Tuning a minibinder against a Bacteroidota response regulator

The target is a DNA-binding response regulator from Bacteroidota, or possibly one domain of it.

Target sequence: MKINCIAIDDEPLALDIIREYCGKTPFLNLLQTFDNAIDTLEYLRNNKVDLILLDIQMEELTGIQLLNALKVRPFVILTTAYDAYALQGFDLDVADYLLKPISFERFLRAVDKVYDRMLNEGNPPSEKPQSAVTADSNVKDFFFVKTETRVEKVRASEVLYVEGMGDYWRIVTPSRRIMTLMNARGIEDVLPEPKFCRVHKSYFVAIDKIDFVERRHIKIADRTIPVSDTYQKNFFDIIEGKR

Starting binder, 74 residues in three helices: MTEEQREFFRQAMAFFAVVDQADPDKMTPEERERYEAIQEEAHDAADLPPEERRRRVDELFAELAAIVRRARAR

In silico complex, binder last:
Amino acid sequence: MKINCIAIDDEPLALDIIREYCGKTPFLNLLQTFDNAIDTLEYLRNNKVDLILLDIQMEELTGIQLLNALKVRPFVILTTAYDAYALQGFDLDVADYLLKPISFERFLRAVDKVYDRMLNEGNPPSEKPQSAVTADSNVKDFFFVKTETRVEKVRASEVLYVEGMGDYWRIVTPSRRIMTLMNARGIEDVLPEPKFCRVHKSYFVAIDKIDFVERRHIKIADRTIPVSDTYQKNFFDIIEGKR
Amino acid sequence: MTEEQREFFRQAMAFFAVVDQADPDKMTPEERERYEAIQEEAHDAADLPPEERRRRVDELFAELAAIVRRARAR
């Protein structure tokens, strides 16, 4: 199985790097590269694409607008220069973010996530008809969060961790990163117990998704999350079987 | 959302994007300690008045980005 992808970036050197990385990745098929949104939209109208590698810092501010204009959305990986990010309309549900300059290792991990997601397409995220019929798979297994523009259905079993800055929380799954405006109590109320535990003022983690814990740090997927003093006792009580 | 809320939302997005690229195993012990403290301080900055919050989060972001960039270069 191959992932048919395109890349959009107005920097020729960035596209050269993407072409090199795609050439080194056997399951990727780079169909085309673009330096503007109009040509990209025209291509997408006439061609099937599974993945877009999208530069969010394009001069015309068309990267986010491009995604909002698509009726059928492929998976999206955003690329960013982390000291120049400033766009409105952050209702994008993207598979990953890549920090420029992009290393091949990080590129490969991002596209592996998309590959794994595509392999699991036999049970798509639209669970309402299937779950409503059986009820067993739908009970306590999802919740709703409000984003800037819509209410998103989130399967609790897919959530890896939730990270916050003030009242902005990002819910992280293998395929999605969903930003919501909600205080910490609101997050606690939507996350099903006992599956989730707060470990830091800025973090909730899914207990069954933890790979290991080392010296008050939680390894979960590709992230290392600290356990702060305030939350340490409760967290360790839970993983040691006291709760 | 107010214009001030949108600004902070954009700052949070940028912050999380850099955190996604961090490799704490490549950081020195001093860098790792500061990296973790920056995230906590950014969370606390949410309670500041908007002008001060913007300035403080921009400062923390610059520090965070520098740490992550140096660690990745190793």
């Amino acid at each position: 199985m191959k992932i048919n992808c395109i890349a959009i970036d107005d920097e020729p050197l960035a596209l050269d790097i993407i072409r090199e990385y795609c050439g080194k990745t056997p399951f990727l098929n780079l169909l085309q590269t673009f330096d503007n949104a109009i040509d990209t939209l025209e291509y997408l109208r006439n061609n099937k694409v599974d993945l877009i590698l999208l530069d969010i810092q394009m001069e015309e501010l068309t990267g986010i607008q491009l995604l909002n204009a698509l009726k059928v959305r492929p998976f999206v990986i955003l690329t960013t220069a982390y000291d120049a990010y400033a766009l409105q309309g952050f209702d994008l549900d993207v598979a990953d973010y890549l920090l420029k300059p992009i290393s091949f290792e990080r590129f490969l991990r991002a596209v592996d996530k998309v590959y794994d997601r595509m392999l699991n397409e036999g049970n798509p995220p639209s669970e309402k008809p299937q779950s409503a019929v059986t009820a067993d798979s739908n009970v306590k297994d999802f919740f709703f969060v409000k984003t800037e523009t819509r209410v998103e259905k989130v399967r609790a079993s897919e959530v890896l961790y939730v990270e916050g800055m003030g009242d902005y929380w990002r819910i992280v799954t293998p395929s999605r990163r969903i930003m919501t405006l909600m205080n910490a109590r609101g997050i606690e109320d939507v996350l099903p117990e006992p599956k989730f535990c707060r470990v830091h003022k800025s973090y909730f983690v899914a207990i069954d998704k933890i790979d290991f814990v080392e010296r008050r740090h939680i390894k979960i997927a590709d992230r290392t999350i600290p356990v702060s003093d305030t939350y340490q006792k409760n967290f360790f009580d839970i993983i040691e079987g006291k709760r | 959302m107010t214009e001030e809320q949108r600004e902070f939302f954009r700052q949070a997005m940028a912050f999380f994007a850099v955190v996604d690229q961090a490799d704490p195993d490549k950081m020195t012990p001093e860098e790792r300690e500061r990296y973790e403290a920056i995230q906590e301080e950014a969370h606390d900055a949410a309670d500041l008045p908007p002008e001060e919050r913007r300035r403080r989060v921009d400062e923390l972001f610059a520090e965070l980005a520098a740490i992550v960039r140096r660690a990745r270069a190793r």

The site lies mostly on target strands and includes M165, Y168, R170, M179 and H200, along with loop residues such as G166 and K201. All structures and changes in binding are computed, and none is confirmed by measurement. Each mutant carries one substitution in the working design, the best binder so far.

Is R to M at position 10 predicted to gain affinity? No, affinity is about unchanged, and R10 stays. This first-helix arginine rests against target L87, Q88 and F90. Methionine retains the two hydrophobic partners, suggesting that the charge adds little here.

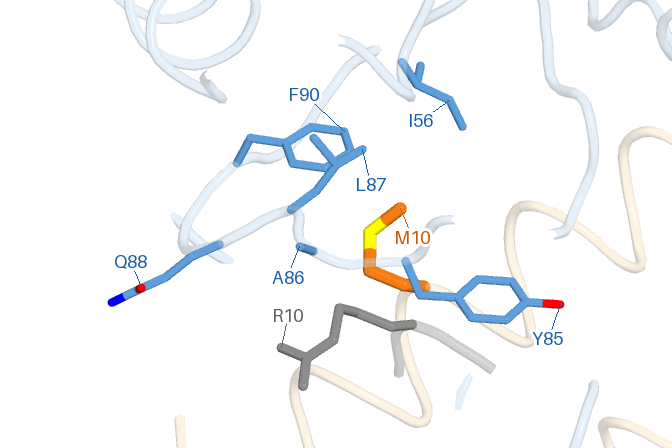
R to M at position 10, with the old side chain gray, the new one orange, and target residues including L87, Q88 and F90 blue. Dashes in these pictures mark polar contacts in a single prediction; the description keeps to bonds found in a majority of the models.

Good or bad for predicted binding: H to F at position 43? Good, and F43 joins the working design. The second-helix histidine hydrogen-bonds to target S202 and the backbone of G164 and G166, while touching M165, W169 and K201. Phenylalanine packs against the same residues, and its larger, nonpolar ring probably fits well enough to outweigh the lost side-chain hydrogen bonding.

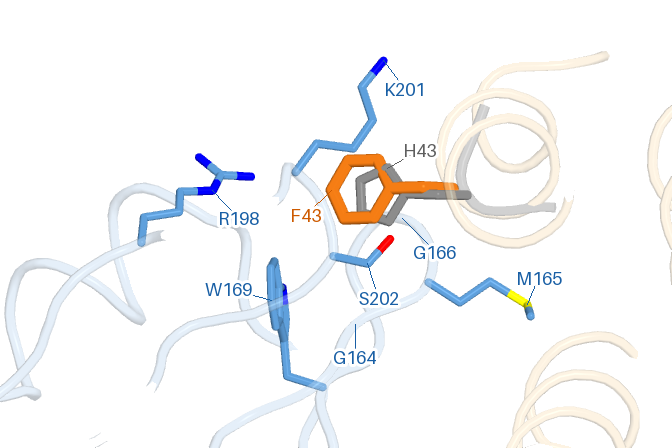
H to F at position 43, among target G164, M165, G166, W169, K201 and S202.

Does E to W at position 40 at least match the working design? No, it is predicted to fall far short. Binder E40 lies against target H200 and K201, whereas the mutant cannot be placed reliably. A bulky indole may crowd this spot, and it removes a charge that complements the lysine.

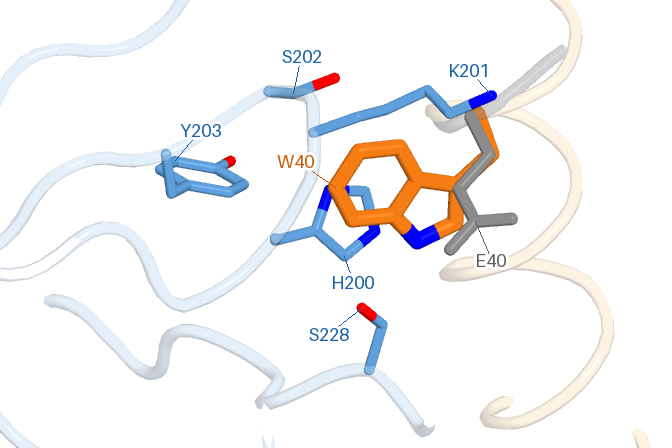
E to W at position 40, overlaid on the earlier pose near target H200 and K201.

Is predicted binding gained or reduced with M to D at position 13? Neither, so M13 stays. Methionine touches target L87 and M179, and aspartate keeps only M179. The binder shifts, losing contact with target Y82 but adding contacts with E148, T180 and M165, changes that may cancel out.

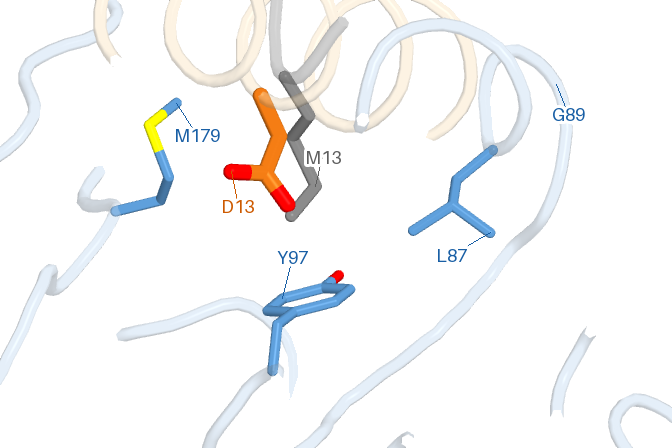
M to D at position 13, with target L87, Y97 and M179.

Would A to E at position 14 hold the target more firmly? No, the modelled hold is weaker. Alanine only grazes target Y82, and glutamate finds no stable partner. The binder moves and its V18 and F61 leave Y82, perhaps because a longer, charged side chain is hard to accommodate there.

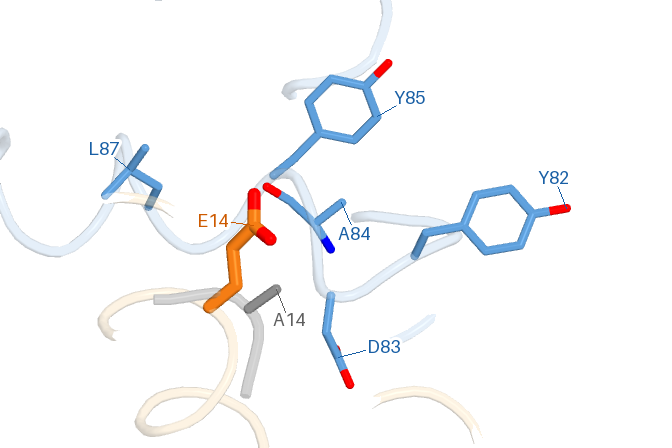
A to E at position 14, near target Y82, D83 and L87.

Does R to I at position 10 raise affinity? No, computed affinity is much the same, and arginine remains. In the current working design R10 merely brushes target L87 and Q88, and isoleucine makes no lasting contact. As with methionine, there seems little to lose or gain.

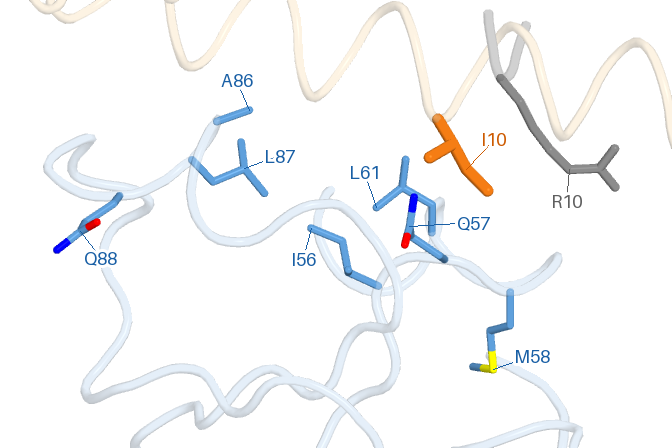
R to I at position 10, near target A86, L87 and Q88.

Is F to L at position 9 good or bad for binding? Good, by prediction, and L9 is carried forward. Both side chains sit against target Y168 and M179. Binder R6 gains packing against target E148, while Q5 loses its hydrogen bond to target Y168 and other contacts lapse. Leucine may fit more comfortably, but the contacts do not clearly explain the gain.

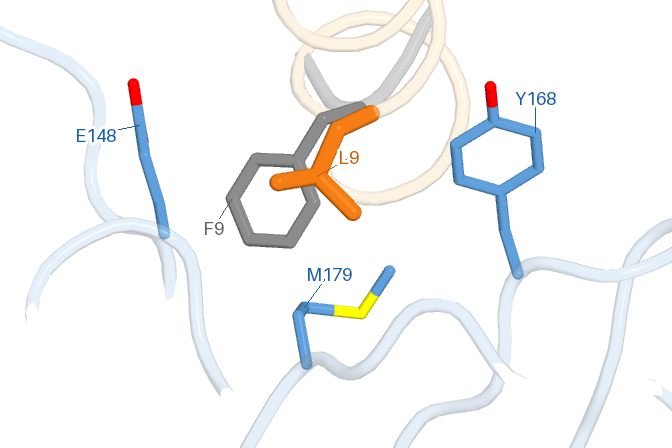
F to L at position 9, with the old binder overlaid on the new pose beside target E148, Y168 and M179.

With P to A at position 24, does the binder clear the bar set by the working design? No, predicted binding is far poorer. This loop proline touches target T224, and with alanine no dependable binding arrangement emerges. Proline's rigidity may shape the turn between the first two helices.

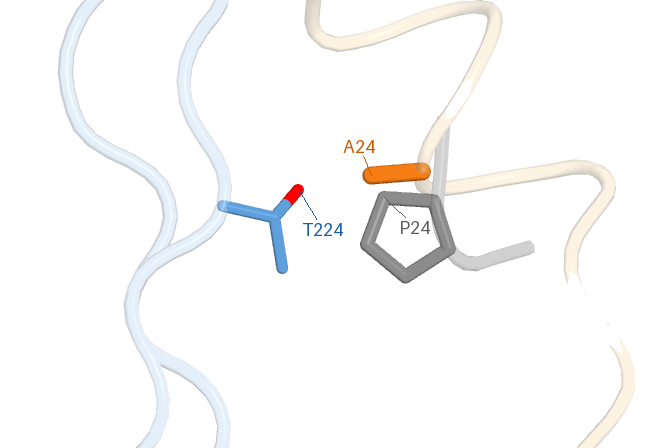
P to A at position 24, overlaid on the earlier pose beside target T224.

Is binding gained or reduced with E to F at position 40? Greatly reduced, in the prediction. Glutamate's contacts with target H200 and K201 give way to an uncertain placement of the whole binder. As with tryptophan, either aromatic bulk or the missing charge could be responsible.

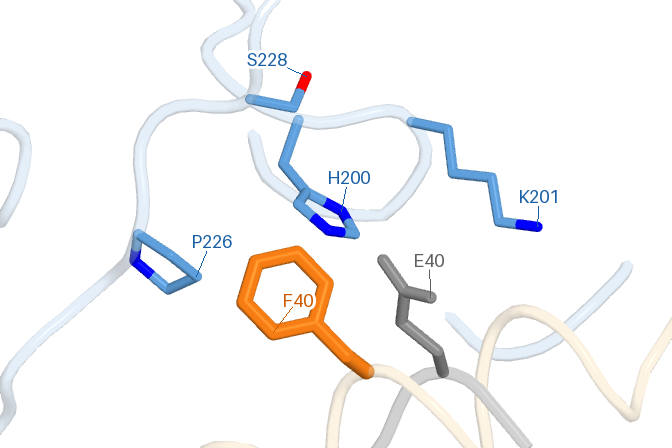
E to F at position 40, with target H200, K201 and P226.

Might E to R at position 36 leave the target more firmly bound? No, it is expected to be bound less firmly. Glutamate hydrogen-bonds to target H217 and touches P226. Arginine holds neither, and the binder shifts, suggesting that a longer, positive side chain cannot replace this hydrogen-bond acceptor.

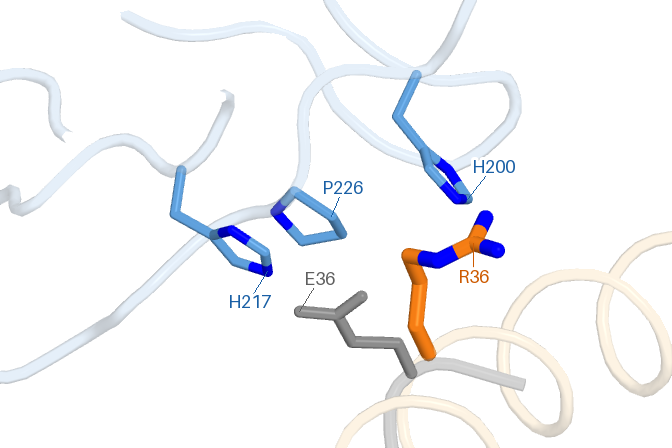
E to R at position 36, with target H200, H217 and P226.

Is P to L at position 24 a gain-of-affinity substitution? No, predicted affinity drops sharply. Proline meets target T224, but the leucine mutant has no convincing docked position. With both a small and a large replacement failing, backbone geometry seems more important than size.

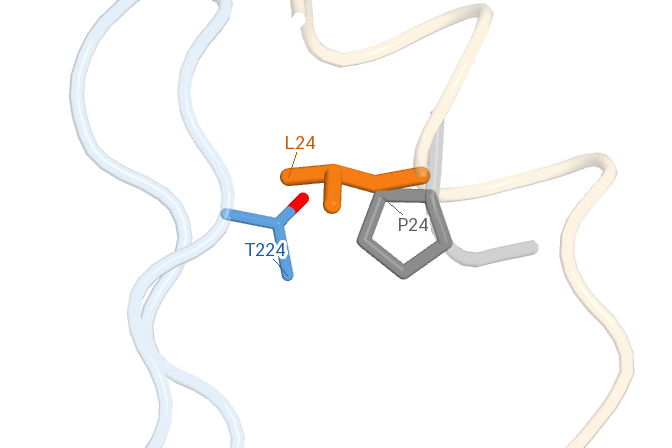
P to L at position 24, overlaid on the earlier pose beside target T224.

Good or bad for modelled binding: F to P at position 16? Very bad. Binder F16 spreads across target E163, G164, M165, R170 and M179, and the mutant yields no trustworthy complex. Proline removes that broad aromatic surface and, lacking a backbone amide hydrogen, probably disrupts the first helix too.

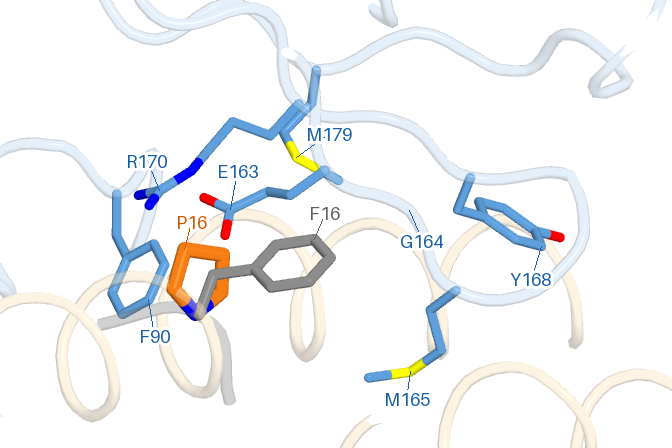
F to P at position 16, overlaid on the earlier pose near target E163, M165, R170 and M179.

Is the mutant with F to Y at position 15 at least as good as the working design? No, its predicted binding falls short. Either ring contacts target M165, but with tyrosine the binder shifts and its A12 leaves M165. The hydroxyl may suit this nonpolar cluster poorly, and new contacts with target Y168, Y203 and G166 apparently do not compensate.

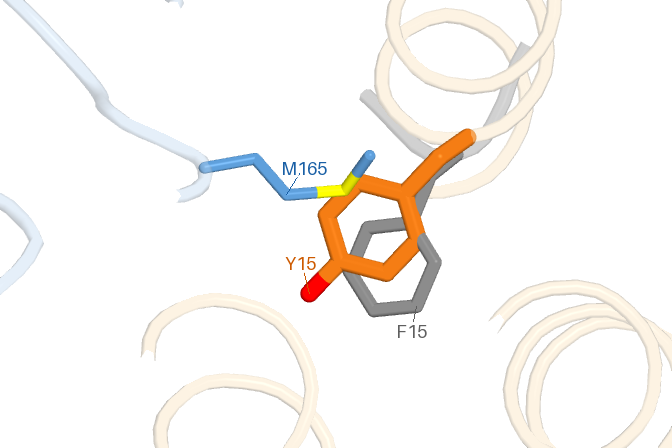
F to Y at position 15, beside target M165.

Does binding rise or fall with A to G at position 12? It is computed to fall steeply. Alanine's methyl group nestles against target M165, whereas glycine only skims M165 and M179 in a shifted complex. Lost packing and a more flexible helix could both contribute.

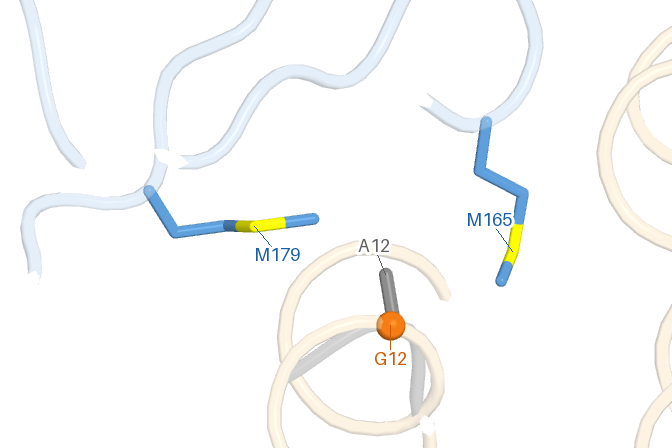
A to G at position 12, with the old binder overlaid on the new pose near target M165 and M179.

With L9 now in place, does M to D at position 13 hold the target more firmly? Yes, the predicted hold is firmer, and D13 is kept. Methionine here touches target F90 and M179. Aspartate keeps M179 and forms a salt bridge with target R170, as the binder shifts to bring L9 against target T180 and R53 into a hydrogen bond with target Y168. The same substitution is neutral alongside F9, so leucine plausibly allows the charges to meet.

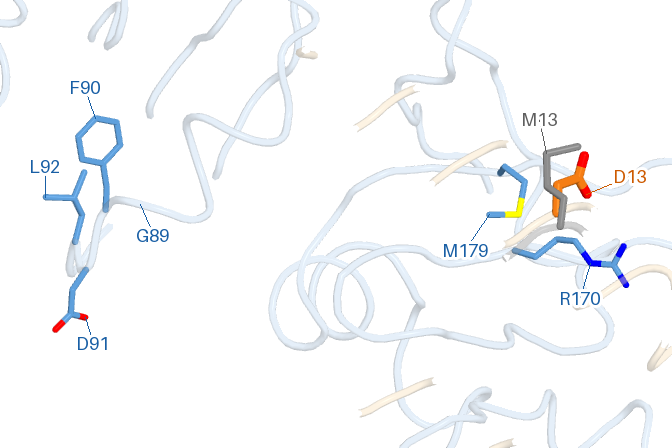
M to D at position 13, with target F90, R170 and M179.

The best design combines F43, L9 and D13, and is predicted to bind far better than the starting binder, with a confidently modelled interface.

Final sequence: MTEEQREFLRQADAFFAVVDQADPDKMTPEERERYEAIQEEAFDAADLPPEERRRRVDELFAELAAIVRRARAR

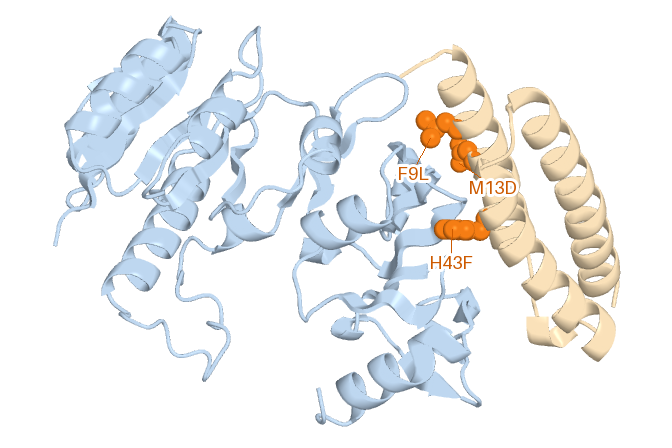
The final complex, with the target pale blue, the binder pale orange and the substituted side chains as orange spheres.

The predictions favor a nonpolar cluster around target M165, including binder A12, F15, F16 and F43, with leucine at position 9 against target Y168 and M179. Around it they favor acidic binder residues: D13 facing R170 when L9 is present, E36 facing H217, and E40 beside H200 and K201. Binder D20 and D44 also form modelled salt bridges, though no mutant tests them. Position 10 tolerates methionine or isoleucine in earlier designs, but R10 pairs with target E148 in the final one. The predictions argue against aromatics at 40, arginine at 36, glutamate at 14, tyrosine at 15, glycine at 12, proline at 16, and giving up the loop proline at 24.